The target is a DUF4286 domain-containing protein from unclassified Ignavibacteriales; the sequence below may be one domain of it.

Target sequence: MIYYKVNISLNKNIENKWLDWMNKIHVPEVLNTGYFLGHKILKNIQPENDQDKVEYTIMYECESINKYLEYSVKAAPELQKKHTELFKGTFTANREILEAI

The binder is an antibody Fv, a heavy variable domain paired with a light one. The prefixes H: and L: mark its two chains, and residues without a prefix belong to the target. Numbering runs sequentially along each chain as shown, not by an antibody scheme.

Starting binder: VH: QVQLQQPGAELVKPGASVKLSCKASGYTSPFALDHWVKQRPGHGLEWIGEIVPILDIINYNEKIQKKATLTADKSSSTAFMQLSSLTSEDSAVYYCARQDPKYDSYVWGAGTTVTVSS VL: DILLTQSPAILSVSPGERVSFSCRASQSVSRFLHWYQQRTNGSPRLLIKYATTLDSGIPSRFSGSGSGTDFTLSINSVESEDIANYYCQQSFGPTSTFGSGTKLEIK

Predicted complex (target, then binder):
């Protein structure tokens, strides 16, 4: 089992708008590509965030590394472009690929 | 600008095989995708499959019997499609197209006209 | 298995008129829907990518709209060079499909 982990740091003032968009639009679009089996959105509680930032982790469950790599080439660029267009200048992101042992 | 070169025509006999080439010239990323599309005379476009050579990803149209085999030579930036056990229904123009998400490009070749005749 | 239904099969319009092409997917393809022009004896030419984005070098009279299952290609003032077949294509997931096409004729 492969986990696609997206770590996001947001300005606090956009948190509710971002969560609403993530739950109603972005995550459904990612899941509907058919590359992922499920997801979870986690708010980072510790260590405590900067005074103006909140941090989130999105975990997508993926059957295999090949399914993830196909997603990364065929769908991810467009879906990430939309996120960047909506939230430019208000977030940072990094990504990790993890394997369940 | 990427350009795709395909041979103009192939004349082949029923039951034979043919290997069609699609050579890219110009700047592309290693993660580009090569698509193959069939068009019979007077018909629309039919997607055959795609290949991402560096990832060894190959996807075929699930409704088509395994008529086609997709390969690539990364060193020459050339994609190939082999068509086997040819019949008159395989007479068509076969296009290749290259999609490069890094450079936001999607380019088509001029197509190869395959004629299967006895 | 995602089917794309294009309607109508033939559009016949006068020069300068606005025309719209319809493409409907059997299930959601999100924004992964593209539009192509193919003139007689020509290769397909990408017009619109990801439902709404004009490809480089395509005239601004072309536009695309929609998301999910219902998509529209529009030409706001048809020119004689626009006589062609128009195809939609979905690239959602591992397999792709094309619509059956709509032929544009100029009266």
């Amino acid at each position: 089992m492969i986990y696609y982990k997206v770590n996001i740091s947001l300005n606090k003032n956009i948190e509710n708008k971002w969560l609403d968009w993530m739950n109603k639009i972005h995550v459904p679009e990612v899941l509907n590509t058919g590359y992922f089996l499920g997801h979870k959105i986690l708010k980072n509680i510790q260590p405590e965030n900067d005074q103006d930032k909140v941090e989130y982790t999105i975990m997508y469950e993926c059957e295999s590394i090949n399914k993830y790599l196909e997603y990364s080439v065929k769908a991810a660029p467009e879906l990430q472009k939309k996120h960047t267009e909506l939230f430019k200048g208000t977030f940072t992101a990094n990504r990790e690929i993890l394997e369940a042992i | 600008q990427v350009q795709l070169q395909q041979p103009g025509a192939e004349l082949v006999k029923p039951g034979a095989s043919v290997k069609l080439s699609c050579k890219a010239s110009g700047y592309t990323s290693p993660f580009a995708l090569d698509h193959w599309v069939k068009q019979r005379p007077g018909h629309g476009l039919e997607w055959i499959g795609e290949i991402v050579p560096i990832l060894d990803i190959i996807n075929y149209n699930e409704k088509i019997q395994k008529k086609a085999t997709l390969t690539a030579d990364k060193s020459s930036s050339t994609a190939f499609m082999q068509l086997s056990s040819l019949t008159s229904e395989d007479s068509a123009v076969y296009y290749c197209a290259r999609q490069d998400p890094k450079y936001d490009s999607y380019v088509w070749g001029a197509g190869t006209t395959v004629t299967v005749s006895s | 298995d995602i089917l794309l239904t294009q309607s109508p099969a033939i559009l016949s319009v006068s020069p300068g008129e606005r025309v719209s092409f319809s493409c409907r997917a059997s299930q959601s393809v999100s924004r992964f829907l593209h539009w192509y022009q193919q003139r007689t004896n020509g290769s397909p030419r990408l017009l619109i990518k990801y439902a709404t984005t004009l490809d480089s070098g395509i005239p601004s009279r072309f536009s695309g709209s929609g998301s999910g299952t219902d998509f529209t290609l529009s030409i706001n003032s048809v020119e004689s060079e626009d006589i062609a077949n128009y195809y939609c294509q979905q690239s959602f997931g591992p397999t792709s499909t094309f619509g059956s096409g709509t032929k544009l004729e100029i009266k």

The site lies mostly on target helices, with Tyr35 in a loop. It mixes acids (Glu29, Glu70, Glu78, Glu85), lysines (Lys67, Lys74, Lys81, Lys82) and nonpolar residues (Leu69, Val73, Ala75, Leu79), so a binder meets both charge and grease. In the starting model, the heavy chain covers the stretch around Leu69 to Lys74, while the light chain reaches Glu29 to Tyr35 and Lys74 to Lys82.

All structures and outcomes here are computed, not measured, and experiments could disagree. Each mutant is compared with the baseline, the best design so far; a mutation is kept only when the mutant is predicted to be better.

## Trial 1: H:50 in CDR-H2

In which direction does lysine in place of H:Glu50 shift affinity for the target?

Result: Downward; affinity likely drops, and by a large margin. The baseline stays as it is. In the baseline, H:Glu50 forms a salt bridge with target Lys74 and packs against it, although target Glu70 sits close by with the same negative charge. The mutant yields no pose firm enough to read new contacts from. A likely reason is charge: lysine at H:50 would repel Lys74 rather than pair with it.

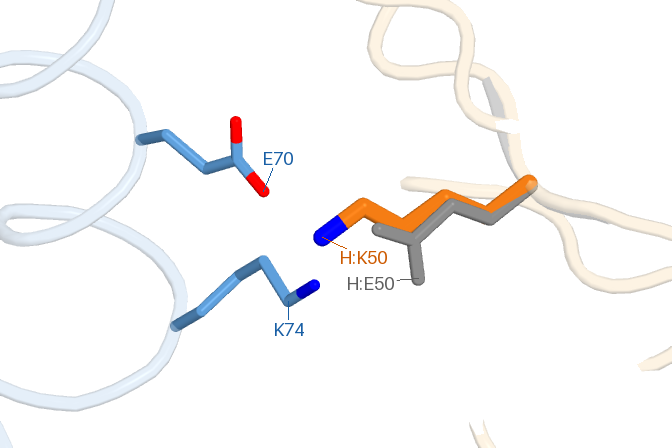
Close-up of lysine in place of H:Glu50, laid onto the earlier design's pose, with the old side chain gray, the new one orange, and target Glu70 and Lys74 blue. Only one of the repeated predictions is pictured each time, with dashes for its possible hydrogen bonds; a bond that most other predictions lack is treated as absent in the text.

## Trial 2: L:32 in CDR-L1

Where does the mutant with aspartate in place of L:Phe32 stand relative to the baseline in binding the target?

Result: Far behind the baseline, according to the prediction, so L:Phe32 stays. That phenylalanine packs on target Ala75 and Leu79, a nonpolar patch. With aspartate, the model does not settle on a trustworthy arrangement. Presumably a small, charged side chain is a poor substitute for a large aromatic one against such a surface.

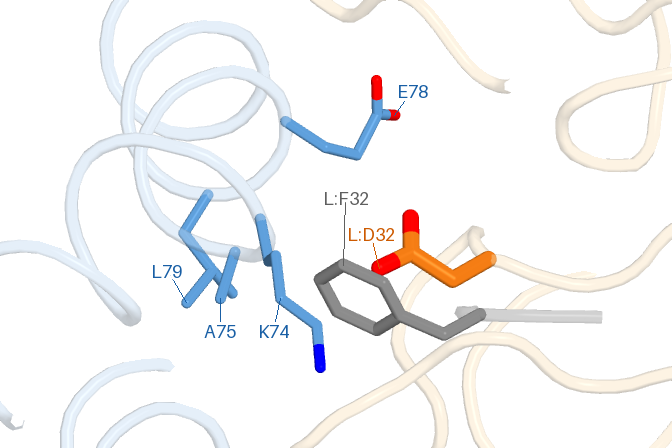
Close-up of aspartate in place of L:Phe32, with target Lys74, Ala75, Glu78 and Leu79.

## Trial 3: L:92 in CDR-L3

Does histidine in place of L:Phe92 tend to improve or spoil binding to the target?

Result: It tends to spoil it, with a large predicted loss, and the baseline is unchanged. L:Phe92 packs on target Asn32 and Thr33. The mutant's placement is too uncertain to show what histidine does there. Histidine is also aromatic, so a ring alone does not seem to be enough; its smaller, more polar character may be what costs the mutant.

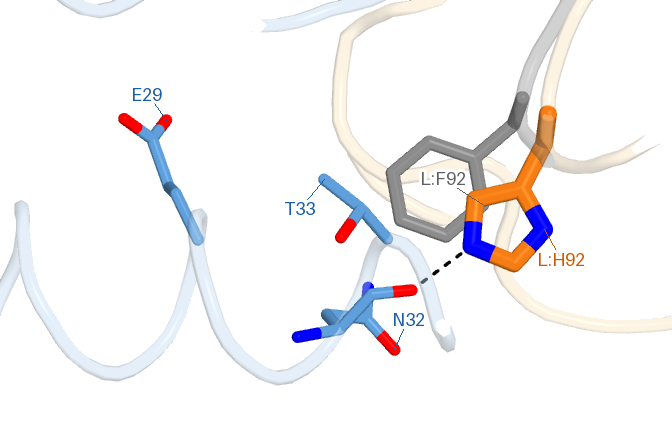
Close-up of histidine in place of L:Phe92, with target Glu29, Asn32 and Thr33.

## Trial 4: H:57 in CDR-H2

Which direction does binding move with tyrosine in place of H:Ile57?

Result: Downward, and steeply, in the prediction. Isoleucine remains in the baseline, where it packs on target Glu70. The tyrosine mutant gives no dependable pose, so its own contacts are unknown. Tyrosine is much larger than isoleucine, and its bulk may be hard to fit at this position.

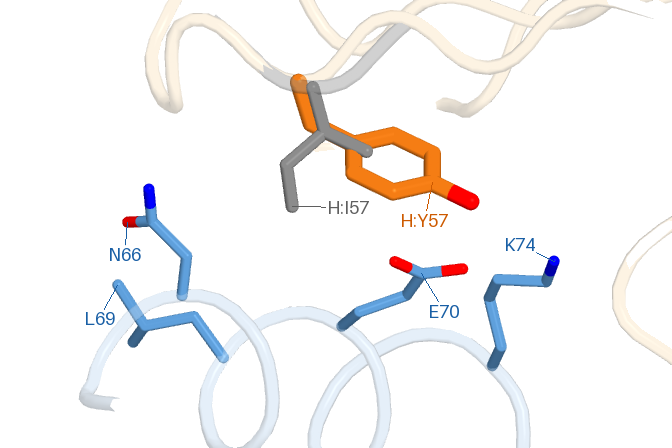
Close-up of tyrosine in place of H:Ile57, laid onto the earlier design's pose, with target Asn66, Leu69, Glu70 and Lys74.

## Trial 5: L:32 in CDR-L1 again

In which direction does tryptophan in place of L:Phe32 shift affinity for the target?

Result: Downward; affinity likely drops a great deal, and the mutation is not kept. The residue being replaced is the same phenylalanine that packs on target Ala75 and Leu79. Tryptophan keeps the aromatic, mostly nonpolar character, yet the model again finds no reliable pose. Size is the plausible culprit here: the larger ring system may not fit where phenylalanine does.

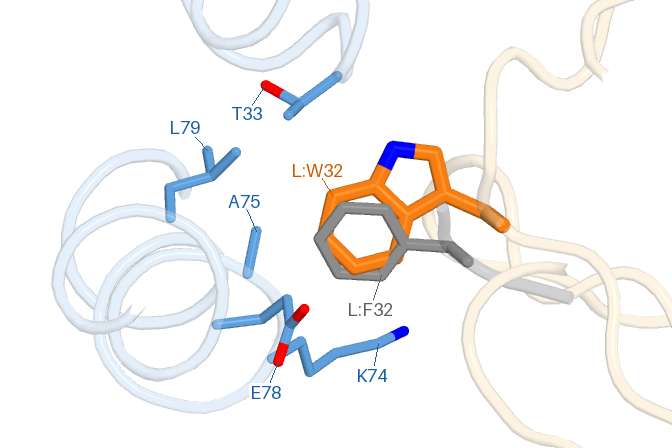
Close-up of tryptophan in place of L:Phe32, with target Thr33, Lys74, Ala75, Glu78 and Leu79.

## Trial 6: L:30 in CDR-L1

Where does the mutant with asparagine in place of L:Ser30 stand relative to the baseline in binding the target?

Result: Behind the baseline, by a plain predicted margin, so serine stays. L:Ser30 makes a hydrogen bond to target Glu29. Asparagine is polar too and could in principle do the same, but the mutant's pose is too unsure to tell. Its larger side chain may suit the spot less well.

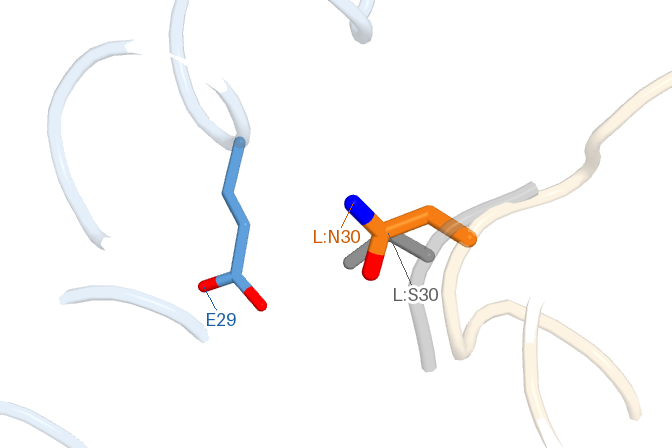
Close-up of asparagine in place of L:Ser30, with target Glu29.

## Trial 7: H:57 in CDR-H2 again

Does threonine in place of H:Ile57 tend to improve or spoil binding to the target?

Result: It tends to improve it, with a large predicted gain, and this mutant becomes the new baseline. Oddly, contact at the position itself shrinks: isoleucine packs on target Glu70, while threonine only grazes it. Other contacts shift as well. H:Leu55 now packs on Glu70 and makes a backbone hydrogen bond to Asn66, and L:Ser30 bonds to Lys82. Against that, H:Leu33 no longer packs on Val73, and L:Arg31 loses its salt bridge with Glu29. One possible reason is that a polar side chain sits more comfortably than a greasy one beside charged Glu70.

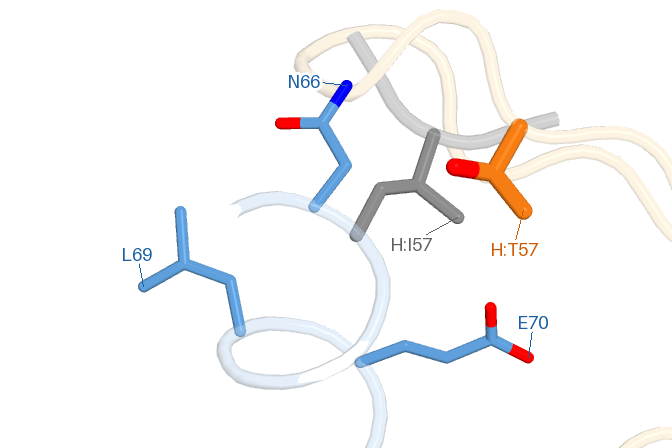
Close-up of threonine in place of H:Ile57, with target Asn66, Leu69 and Glu70.

## Trial 8: H:55 in CDR-H2

Which direction does binding move with asparagine in place of H:Leu55?

Result: Downward, with a large predicted loss; the threonine mutant from trial 7 remains the baseline. There, H:Leu55 packs on target Leu69 and Glu70, and its backbone bonds to Asn66. No confident arrangement emerges for asparagine. Swapping a nonpolar side chain for a polar one probably weakens the match with Leu69.

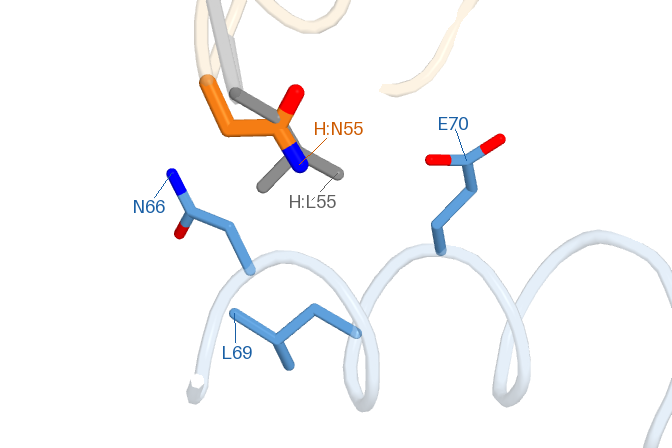
Close-up of asparagine in place of H:Leu55, laid onto the earlier design's pose, with target Asn66, Leu69 and Glu70.

## Trial 9: L:94 in CDR-L3

In which direction does arginine in place of L:Pro94 shift affinity for the target?

Result: Upward; affinity likely rises by a plain margin, and arginine joins the baseline. Proline packs on target Tyr35, and arginine keeps that contact while its backbone adds a hydrogen bond to Lys74. It also brings a positive charge near Lys67, which should be unfavorable. The added bond may outweigh that cost, but the contacts do not settle the matter.

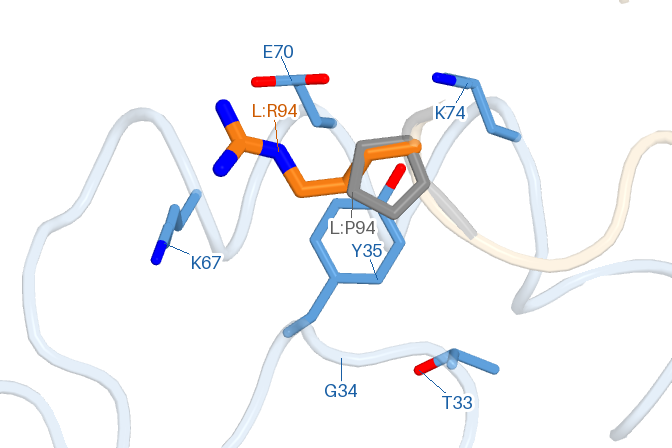
Close-up of arginine in place of L:Pro94, with target Thr33, Gly34, Tyr35, Lys67, Glu70 and Lys74.

## Trial 10: H:33 in CDR-H1

Where does the mutant with methionine in place of H:Leu33 stand relative to the baseline in binding the target?

Result: Level with the baseline, as far as the prediction can tell, so leucine stays. In the current baseline, H:Leu33 makes only a marginal contact with target Lys74. Methionine packs on that lysine more fully, and L:Arg94 now packs on Lys67, yet neither change brings a predicted gain. The two side chains are similarly nonpolar, which may be why they rank alike.

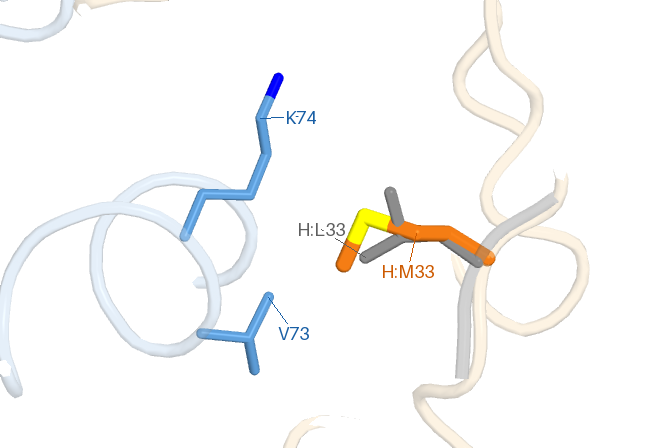
Close-up of methionine in place of H:Leu33, with target Val73 and Lys74.

## Trial 11: H:33 in CDR-H1 again

Does threonine in place of H:Leu33 tend to improve or spoil binding to the target?

Result: It tends to spoil it, by a plain predicted margin, and the baseline holds. Leucine's slight contact with target Lys74 disappears, and threonine makes no steady contact of its own. Threonine is shorter and more polar than leucine or methionine, so it probably offers less nonpolar surface here.

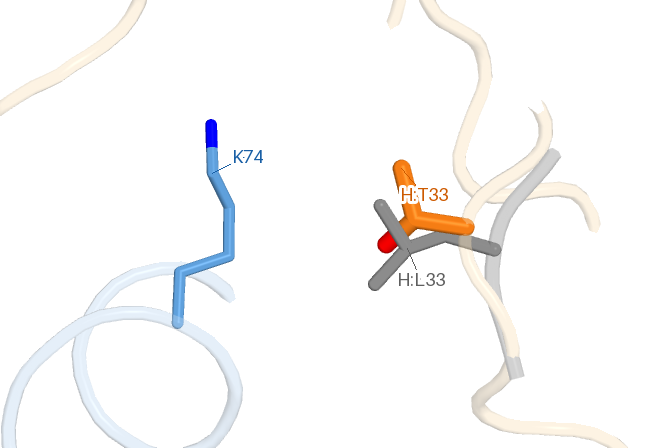
Close-up of threonine in place of H:Leu33, with target Lys74.

## Trial 12: H:55 in CDR-H2 again

Which direction does binding move with alanine in place of H:Leu55?

Result: Upward, by a plain margin in the prediction, and alanine enters the baseline. Alanine still packs on target Leu69 and Glu70, though the backbone hydrogen bond to Asn66 is gone. Nearby, H:Thr57 now packs on Asn66 and hydrogen-bonds to Glu70, and the backbone of L:Gly93 bonds to Lys74. The smaller side chain may leave H:Thr57 more room to engage the target.

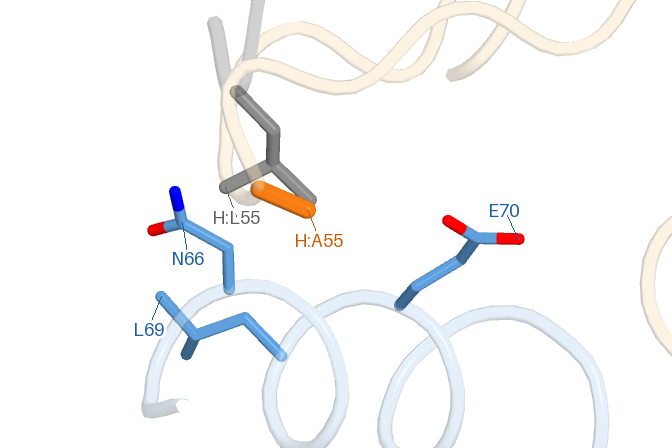
Close-up of alanine in place of H:Leu55, with target Asn66, Leu69 and Glu70.

## Trial 13: H:57 in CDR-H2, from threonine

In which direction does asparagine in place of H:Thr57 shift affinity for the target?

Result: Downward; affinity likely drops sharply, and threonine stays. In the baseline it packs on target Asn66 and hydrogen-bonds to Glu70. Asparagine can also form hydrogen bonds, but its pose is not reliable enough to show whether it does. Polarity alone evidently does not satisfy the model here, and the contacts do not say what else is missing.

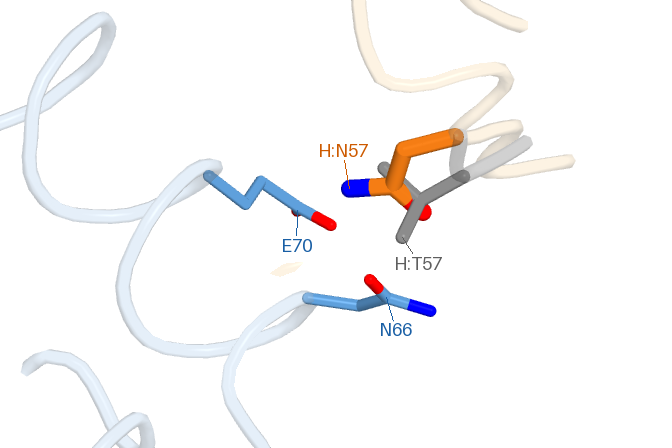
Close-up of asparagine in place of H:Thr57, laid onto the earlier design's pose, with target Asn66 and Glu70.

## Trial 14: H:99 in CDR-H3

Where does the mutant with phenylalanine in place of H:Gln99 stand relative to the baseline in binding the target?

Result: Level with the baseline in the prediction, so the mutation is not carried forward. H:Gln99 has no steady contact with the target. Phenylalanine just reaches Val73, and L:Ser30 additionally packs on Glu29. A large aromatic side chain seems to find too little surface here to matter.

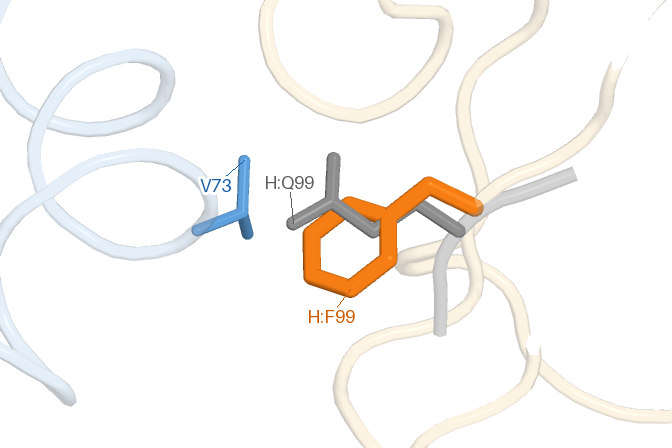
Close-up of phenylalanine in place of H:Gln99, with target Val73.

## Trial 15: H:104 in CDR-H3

Does methionine in place of H:Asp104 tend to improve or spoil binding to the target?

Result: It seems to do neither; predicted binding is about the same, and aspartate stays. Neither side chain makes steady contact with the target. That fits the flat result, even though the mutation removes a negative charge.

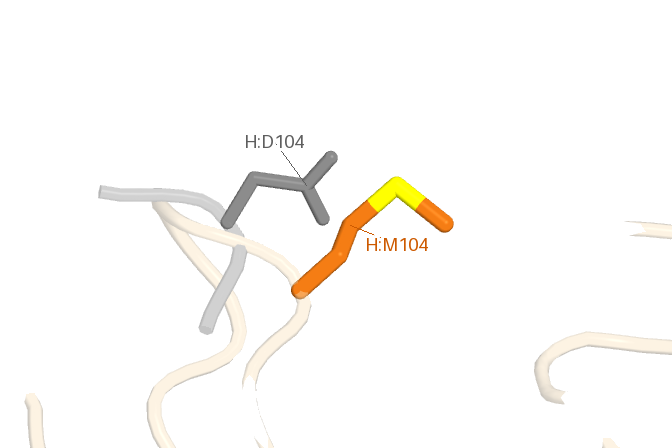
Close-up of methionine in place of H:Asp104, where no target residue is close enough to be drawn.

## Trial 16: H:31 in CDR-H1

Which direction does binding move with glutamate in place of H:Phe31?

Result: Nowhere; it stays about flat in the prediction, and phenylalanine remains. Both side chains pack on target Val73. That shared contact may explain the similar ranking, despite the change from aromatic to charged.

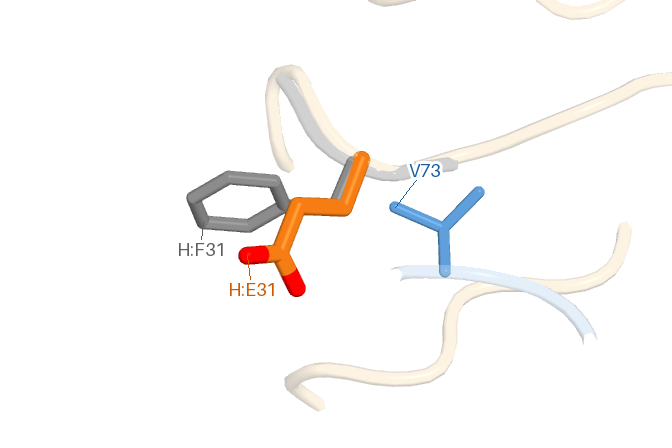
Close-up of glutamate in place of H:Phe31, with target Val73.

## The best design and what the target wants

The best design carries three mutations: threonine in place of H:Ile57, alanine in place of H:Leu55 and arginine in place of L:Pro94. It is predicted to bind far better than the starting design.

Final binder: VH: QVQLQQPGAELVKPGASVKLSCKASGYTSPFALDHWVKQRPGHGLEWIGEIVPIADTINYNEKIQKKATLTADKSSSTAFMQLSSLTSEDSAVYYCARQDPKYDSYVWGAGTTVTVSS VL: DILLTQSPAILSVSPGERVSFSCRASQSVSRFLHWYQQRTNGSPRLLIKYATTLDSGIPSRFSGSGSGTDFTLSINSVESEDIANYYCQQSFGRTSTFGSGTKLEIK

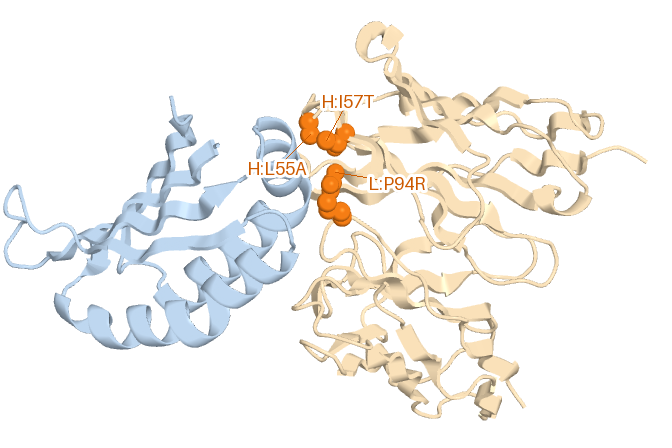
The whole final complex, with the target pale blue, the binder pale orange, and the side chains that differ from the start as orange spheres.

The predictions favor a binder that matches this site's mixture of charge and grease. At H:50, they favor a negative side chain to pair with target Lys74; lysine there is best avoided. At H:55, a small nonpolar residue looks best: alanine outranks leucine, while asparagine, tried when leucine was the baseline, falls far behind.

H:57 is exacting. Threonine is strongly favored near Glu70 and Asn66, whereas tyrosine and asparagine both fare badly, so neither bulk nor polarity by itself is a safe guide. H:33 favors a nonpolar side chain, with leucine and methionine about equal and threonine weaker.

On the light chain, phenylalanine at L:32 suits the patch at Ala75 and Leu79; both charged aspartate and oversized tryptophan are predicted to be costly. Phenylalanine is also favored over histidine at L:92, beside Asn32 and Thr33, and serine over asparagine at L:30, near Glu29. Arginine at L:94 is favored over proline, though the reason is less certain because it sits near the like-charged Lys67.

H:31, H:99 and H:104 appear tolerant of the single mutation tried at each. The predictions place more weight on CDR-H2 and the light-chain contacts, where small changes in size or polarity can matter greatly.